The target is a type II toxin-antitoxin system death-on-curing family toxin from Alphaproteobacteria.

Target sequence: MSALARPYSGYHRPIARKCAALLHAMVKNHPFVDANKRTAWLVTMLLIRRSRYDITLASNDRIDDLVVSVAEDEVVFDEIVEWFRVRLKNA

Starting minibinder sequence: SREKVIKKNEKDIKKAEKKAKKKKDKEMLKLIKKMKKALKAMKNPDIKSEAFLSLGIVIGSASAMYREGAAMDEDMIEFIIDLISEIMDLYL

The two are predicted to dock like this:
């Protein structure tokens, strides 16, 4: 288990799970429309802001890459949760 | 077709309602009441395509999350209720 995973494994997991569940559900129910993928992302960002969190994206983070990976089953659910967990911060 | 989406959403809402009543899940019953209002709006032939699609997506996703037991707590339910209200206020 990596050192990065251990220090952050418990922090923000409830909100990270909500973000992952919402994004996954929206992407999987509508796999063929690019506007729906962007809508799923924007709705998820609204959830983060309304929960009083912020998200920090690294310079090489590409939002479209996560959505495509979810749509094409390239990530499992726990990987989506971890993607959010390491980036979420209290606002 | 719109009829197919409406029928699927109708079935999803009925299944979610049956489960919520058995569990006495008062918060989910509030969301179900809201989703029924949205479905009624979707049956209006003059509804704009953007509103129809958005409501259909939200109802389908919320129903799937509840059926699968994924992250459907009080805060998520309240968020989805507010989202449905915003879509309907913009287009109705």

All structures and binding outcomes here are computed predictions, not measurements.

## Step 1: binder position 65

If only variants with better predicted binding are kept, does phenylalanine in place of Met65 qualify?

It does not; predicted binding goes down. Methionine rests against target Ala25, whereas the variant cannot be placed reliably. A rigid ring may fit poorly against this target helix. Met65 stays.

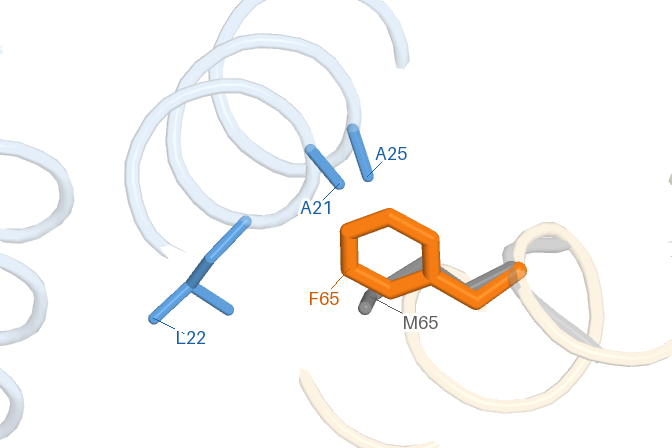
Phenylalanine (orange) in place of Met65 (gray), overlaid on the earlier pose, with target Ala21, Leu22 and Ala25 (blue). Each close-up shows one of several predicted models, with close polar atoms joined by dashes; the text counts only contacts that most of the models share.

## Step 2: binder position 61

Does tyrosine in place of Ser61 improve predicted affinity?

No, predicted affinity drops. The small serine sits against target Ala25 and Met26, and with tyrosine no dependable arrangement emerges. There is probably too little room for the ring, and the substitution is set aside.

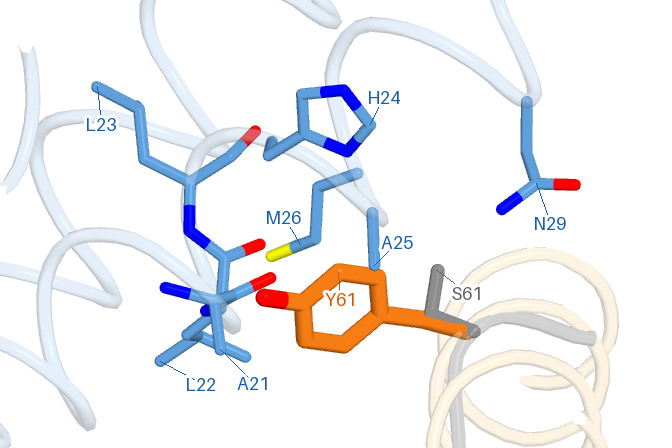
Tyrosine in place of Ser61, overlaid on the earlier pose, with target residues including Ala25, Met26 and Asn29.

## Step 3: binder position 61

Is it true that alanine in place of Ser61 leaves modelled binding unaffected?

No, modelled binding rises sharply. Alanine touches the same target residues, Ala25 and Met26, and the backbone of binder Gly56 gains a hydrogen bond to target His30. Losing the hydroxyl probably suits this nonpolar spot, and alanine also favors a helix. This variant becomes the working design.

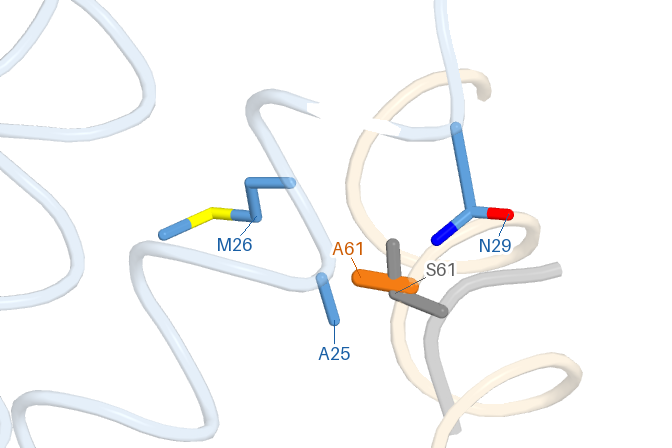
Alanine in place of Ser61, with target Ala25, Met26 and Asn29.

## Step 4: binder positions 58 and 70

Is leucine in place of both Val58 and Ala70 predicted to weaken binding?

No, better binding is expected. Neither original residue touches the target consistently. Leu58 now reaches target Val43, Leu70 reaches from a loop to target Ala21 and Phe77, and binder Met76 picks up target Leu22. The longer side chains plausibly bury more nonpolar surface, though their separate shares are unknown. Both carry forward.

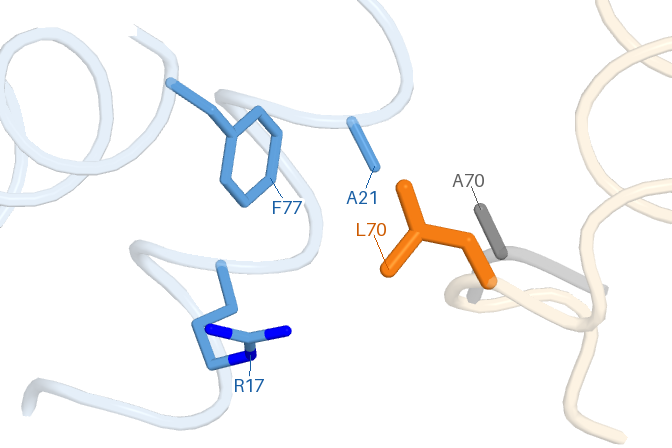
Leucine in place of Ala70, with target Arg17, Ala21 and Phe77.

## Step 5: binder positions 53 and 54

Does asparagine in place of Leu53, with threonine in place of Ser54, qualify as a predicted improvement?

It does; predicted binding goes up. Position 53 gives up packing against target Phe32 and Ala35 and only grazes His30 and Asn36, while threonine firms up serine's faint contact with target Thr39. Binder Val5 now meets target His30, and binder Lys8 hydrogen-bonds to the backbone of target Asn29. The gains apparently outweigh the loss, and both substitutions join the working design.

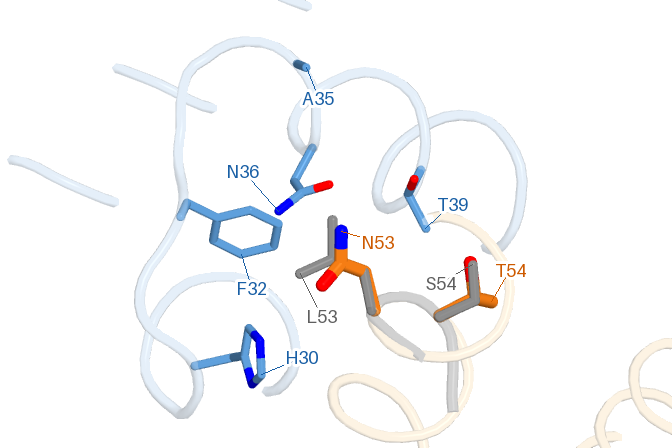
Asparagine in place of Leu53 and threonine in place of Ser54, with target His30, Phe32, Ala35, Asn36 and Thr39.

## Step 6: binder position 65

Does leucine in place of Met65 raise computed affinity?

No, computed affinity is about steady. Both side chains lie against target Ala21, Leu22 and Ala25, suggesting that either nonpolar chain can cover this patch. The working design keeps methionine.

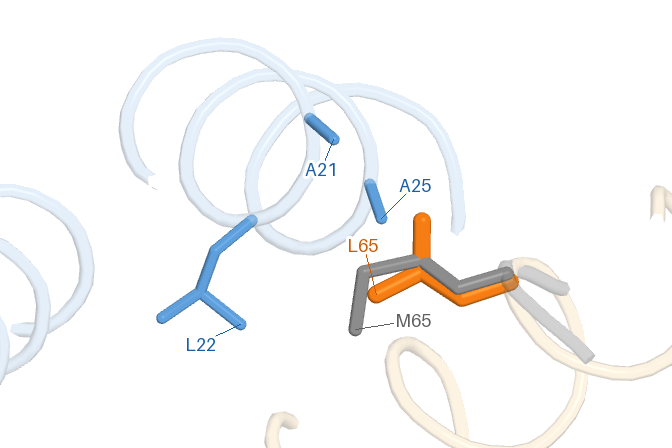
Leucine in place of Met65, with target Ala21, Leu22 and Ala25.

## Step 7: binder position 5

Is predicted binding unaffected by leucine in place of Val5?

Yes, essentially. Leucine loses valine's contact with target His30, and binder Ala64 parts from target Asn29, so neither contact seems crucial. Val5 stays.

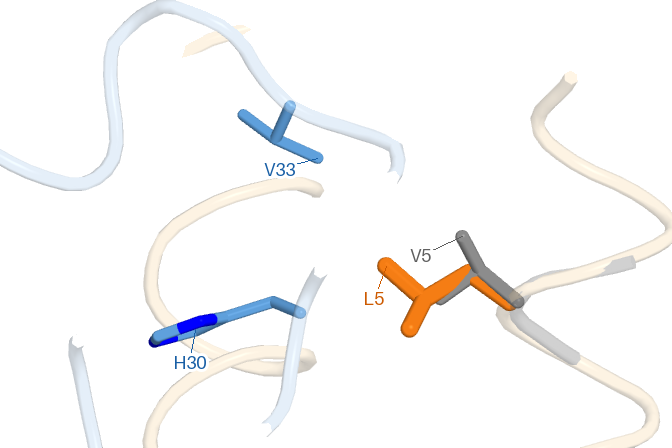
Leucine in place of Val5, with target His30 and Val33.

## Step 8: binder positions 75 and 76

Is the variant with glutamate in place of both Asp75 and Met76 expected to bind less well than the working design?

Yes, its predicted binding is far weaker. Asp75 only brushes target Lys18, but Met76 nestles against target Lys18, Leu22 and Leu47. The variant has no trustworthy placement. A charge beside those leucines is a plausible cause, although the two effects are not separated. Neither substitution is kept.

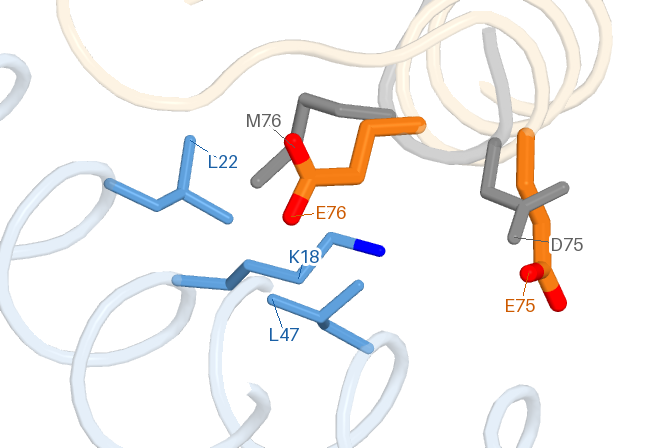
Glutamate in place of Asp75 and Met76, overlaid on the earlier pose, with target Lys18, Leu22 and Leu47.

## Step 9: binder positions 67 and 79

If a predicted gain is required, does lysine in place of Arg67, with histidine in place of Phe79, pass?

It does not; predicted binding falls steeply. Position 67 loses only a glancing touch on target Asn29. Phe79 spans target Val43, Leu46, Leu47 and Arg50, of which histidine keeps just Leu47, and binder Val5, Lys8 and Ala71 also lose contacts. The smaller, more polar ring probably covers this patch poorly. The pair is dropped.

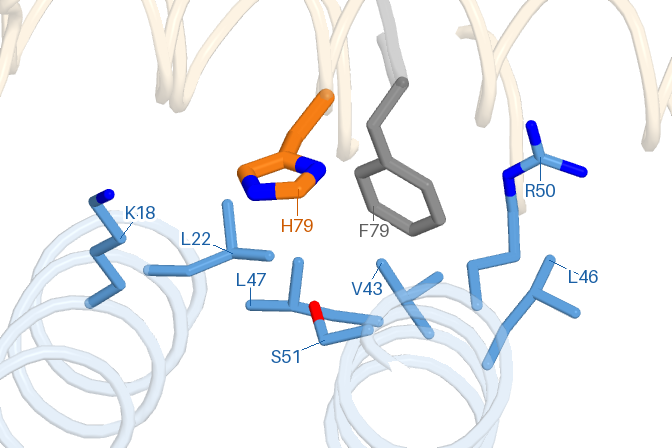
Histidine in place of Phe79, with target residues including Val43, Leu46, Leu47 and Arg50.

## Step 10: binder position 65

Does modelled affinity improve with glutamine in place of Met65?

No, modelled affinity drops greatly. Glutamine retains target Ala25 but loses Ala21 and Leu22, while binder Leu70 and Ala71 leave target Phe77 and Lys18, respectively. Since glutamine is near methionine in size and leucine is tolerated, polarity is the likely problem. Met65 stays.

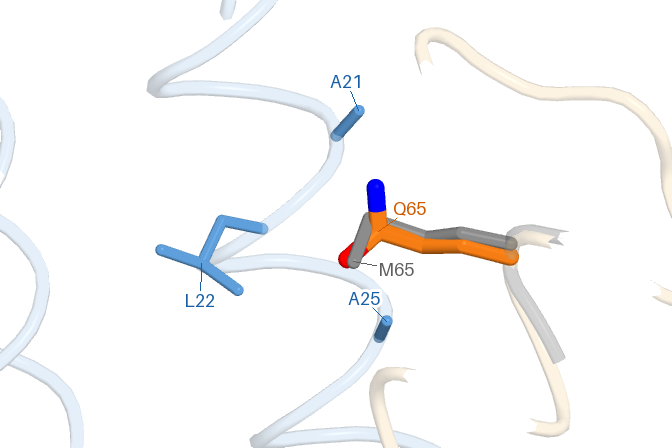
Glutamine in place of Met65, with target Ala21, Leu22 and Ala25.

## Step 11: binder positions 5 and 57

Is it true that lysine in place of Val5, with tyrosine in place of Ile57, leaves predicted binding unchanged?

No, predicted binding falls a long way. Position 5 moves from target His30 to Phe32, and binder Lys8 loses its hydrogen bond. Yet tyrosine keeps isoleucine's contacts with target Met26, His30, Asn36 and Thr39, adding a hydrogen bond to the Asn36 backbone. The contacts do not readily explain so large a loss. Neither substitution carries forward.

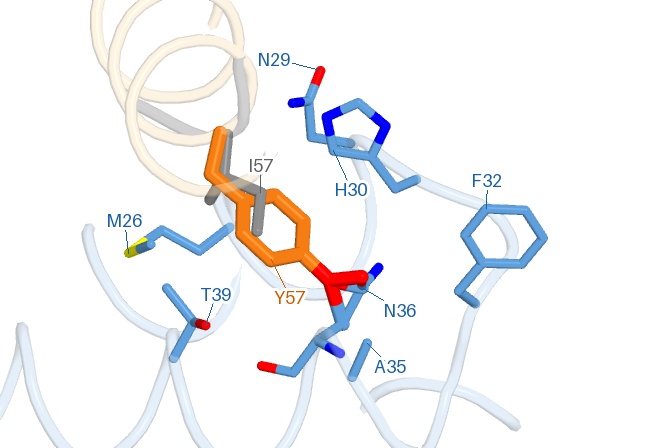
Tyrosine in place of Ile57, with target residues including Met26, His30, Asn36 and Thr39.

## Step 12: binder positions 53 and 76

Is histidine in place of Asn53, with tryptophan in place of Met76, expected to weaken binding?

Yes, predicted binding is much weaker. Asn53 merely skims the target, whereas Met76 fits against target Lys18, Leu22 and Leu47. Tryptophan may be too bulky there, but the variant's structure is too uncertain to tell. The working design is unchanged.

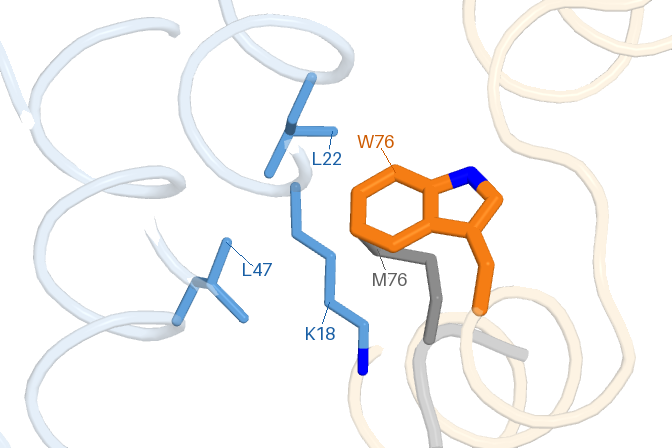
Tryptophan in place of Met76, with target Lys18, Leu22 and Leu47.

## Step 13: binder position 79

Does glutamate in place of Phe79 earn a place by raising predicted binding?

It does not; predicted binding plunges. Of the ring's target partners only Leu47 remains, the binder shifts, and its Val5, Lys8 and Leu70 lose contacts. Even with target Arg50 nearby, a carboxylate seems a poor replacement for nonpolar packing.

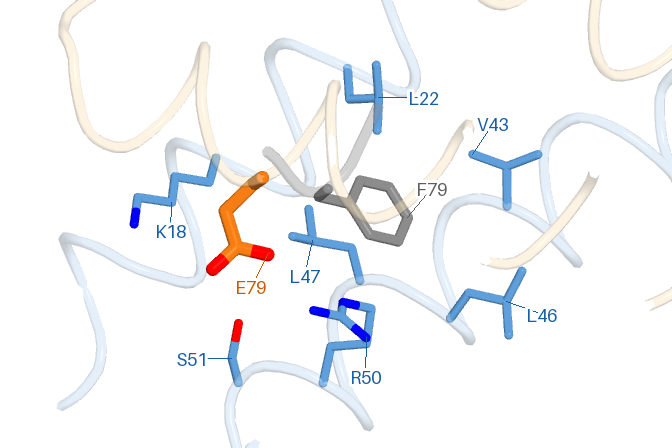
Glutamate in place of Phe79, with target residues including Val43, Leu46, Leu47 and Arg50.

## Step 14: binder positions 8 and 76

Does histidine in place of Lys8, with glutamine in place of Met76, improve computed affinity?

No, computed affinity drops heavily. Position 8 trades its hydrogen bond to target Asn29 for packing against Phe32, and binder Val5 leaves target His30. Glutamine holds target Lys18 but loses Leu22 and Leu47. Either substitution could contribute, and neither is kept.

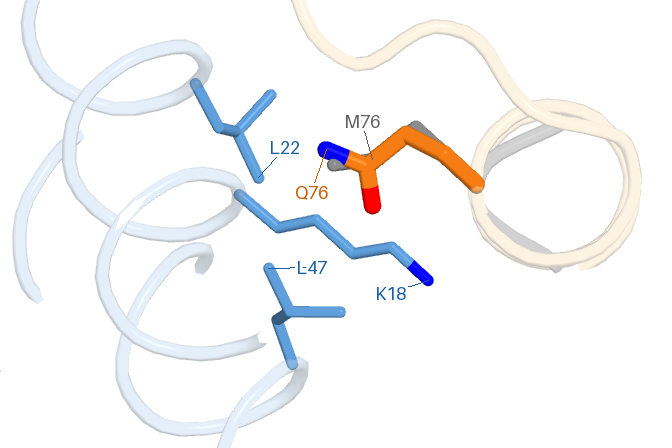
Glutamine in place of Met76, with target Lys18, Leu22 and Leu47.

## Step 15: binder positions 78 and 79

Is modelled binding unaffected by glutamine in place of Glu78 together with methionine in place of Phe79?

No, modelled binding is far weaker. Glu78 hardly reaches target Arg50, while Phe79 covers a broad patch, so losing the ring is the likelier cause. The variant yields no reliable complex to confirm this, and it is set aside.

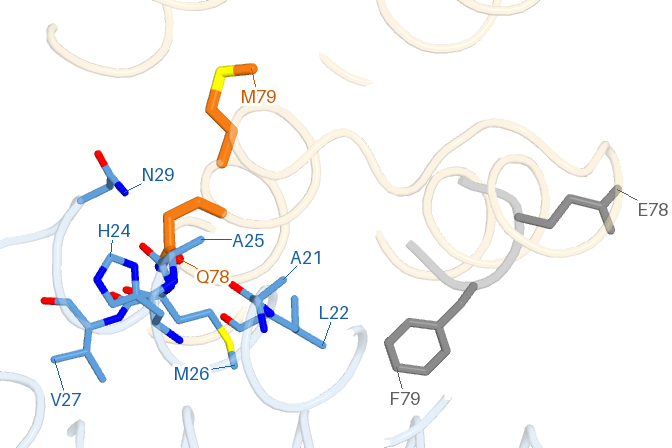
Glutamine in place of Glu78 and methionine in place of Phe79, overlaid on the earlier pose, with target residues including Leu22, Ala25 and Met26.

## Step 16: binder positions 49 and 78

Is aspartate in place of both Ser49 and Glu78 expected to weaken binding?

No, predicted binding is comparable. Before and after, position 49 makes no lasting contact and position 78 only grazes target Arg50. Both appear peripheral, and the working design stays as it is.

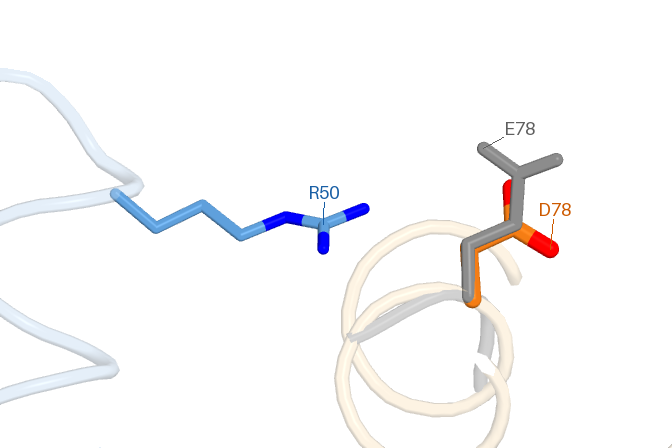
Aspartate in place of Glu78, with target Arg50.

## Step 17: binder positions 76 and 79

Does glutamine in place of Met76, with aspartate in place of Phe79, qualify as a predicted gain?

It does not; predicted binding goes down. Glutamine keeps only target Lys18. Aspartate retains target Leu47 and forms salt bridges with Lys18 and Arg50, but loses Val43 and Leu46. Binder Gly60, Asp75 and Leu83 gain contacts as Val5, Lys8 and Leu70 lose some. The new charge pairs apparently cannot repay the lost packing, and the variant is dropped.

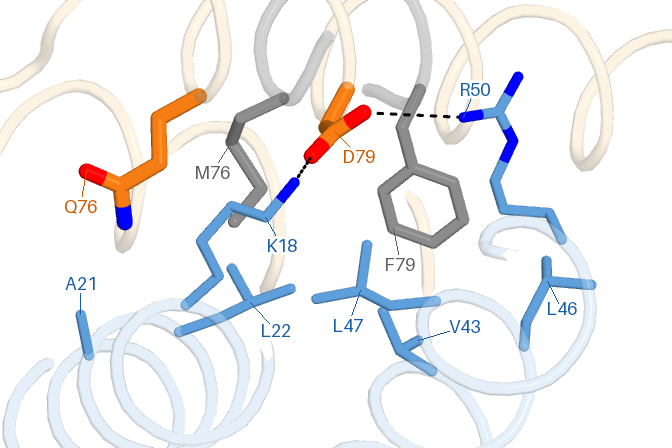
Glutamine in place of Met76 and aspartate in place of Phe79, with target residues including Lys18, Leu22, Leu47 and Arg50.

## Step 18: binder position 76

Does glutamine in place of Met76, on its own, improve predicted affinity?

No, predicted affinity drops sharply. Glutamine touches target Lys18 and hydrogen-bonds to its backbone, but loses Leu22 and Leu47, while binder Val5 leaves target His30. Methionine's value probably lies in covering those leucines, and it stays. The smaller drop in step 17 hints that the salt bridges there offer some compensation.

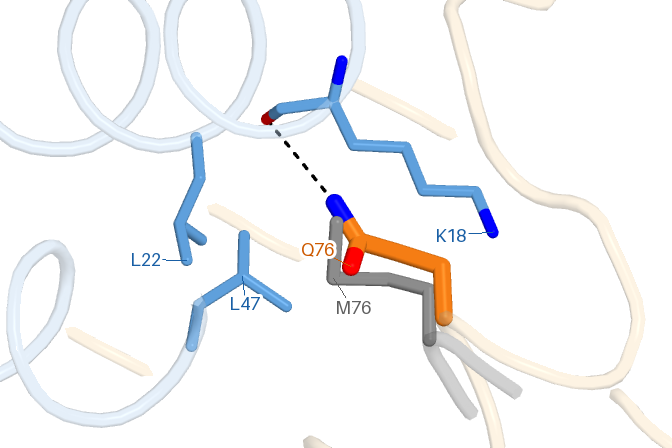
Glutamine in place of Met76, with target Lys18, Leu22 and Leu47.

## Step 19: binder position 61

Is it true that serine in place of Ala61 leaves computed binding unaffected?

No, computed binding drops. Serine still meets target Ala25 and Met26 and adds a hydrogen bond to the Met26 backbone, while binder Val5 loses target His30. In keeping with step 3, burying the hydroxyl seems to cost more than it returns. Ala61 stays.

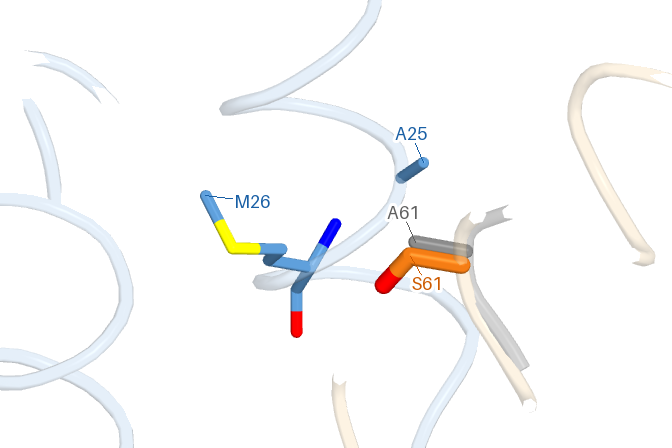
Serine in place of Ala61, with target Ala25 and Met26.

## The resulting design

The best design overall comes from step 5 and is predicted to bind far better than the start. It carries Asn53, Thr54, Leu58, Ala61 and Leu70.

Final sequence: SREKVIKKNEKDIKKAEKKAKKKKDKEMLKLIKKMKKALKAMKNPDIKSEAFNTLGILIGAASAMYREGLAMDEDMIEFIIDLISEIMDLYL

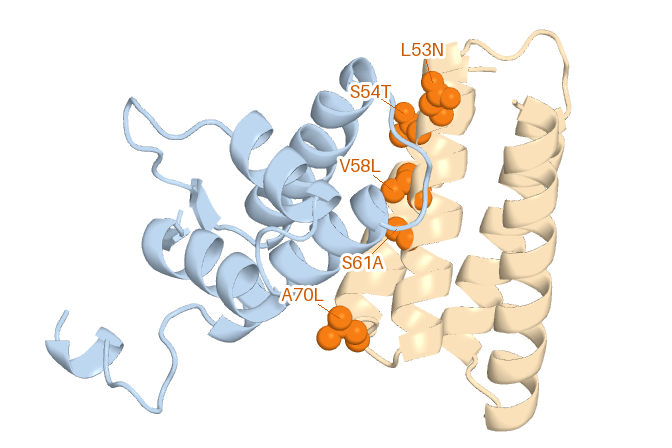
The whole final complex, with the target pale blue, the binder pale orange and side chains that differ from the start as orange spheres.

## What this target wants

The predictions favor nonpolar side chains sized to fit the target's helices. On the binder's third helix, that means alanine at 61 against target Ala25 and Met26, and methionine or leucine at 65 over target Ala21, Leu22 and Ala25, with binder Ile57 spanning target Met26, His30, Asn36 and Thr39. On the fourth helix, they favor methionine at 76 against target Leu22 and Leu47, and phenylalanine at 79 across target Val43, Leu46, Leu47 and Arg50.

Binder Leu58 with Leu70, and Asn53 with Thr54, are favored as pairs. Binder Asp73 and Asp82 form modelled salt bridges to target Lys18 and Arg50, respectively, though their worth is untested. Binder positions 5, 49 and 78 tolerate modest changes.

The predictions disfavor aromatic rings at binder positions 61 and 65, and possibly at 57 and 76, where the evidence comes only from paired substitutions. They also argue against polar or charged side chains at 61, 65, 76 and 79, even where these add a hydrogen bond or salt bridge.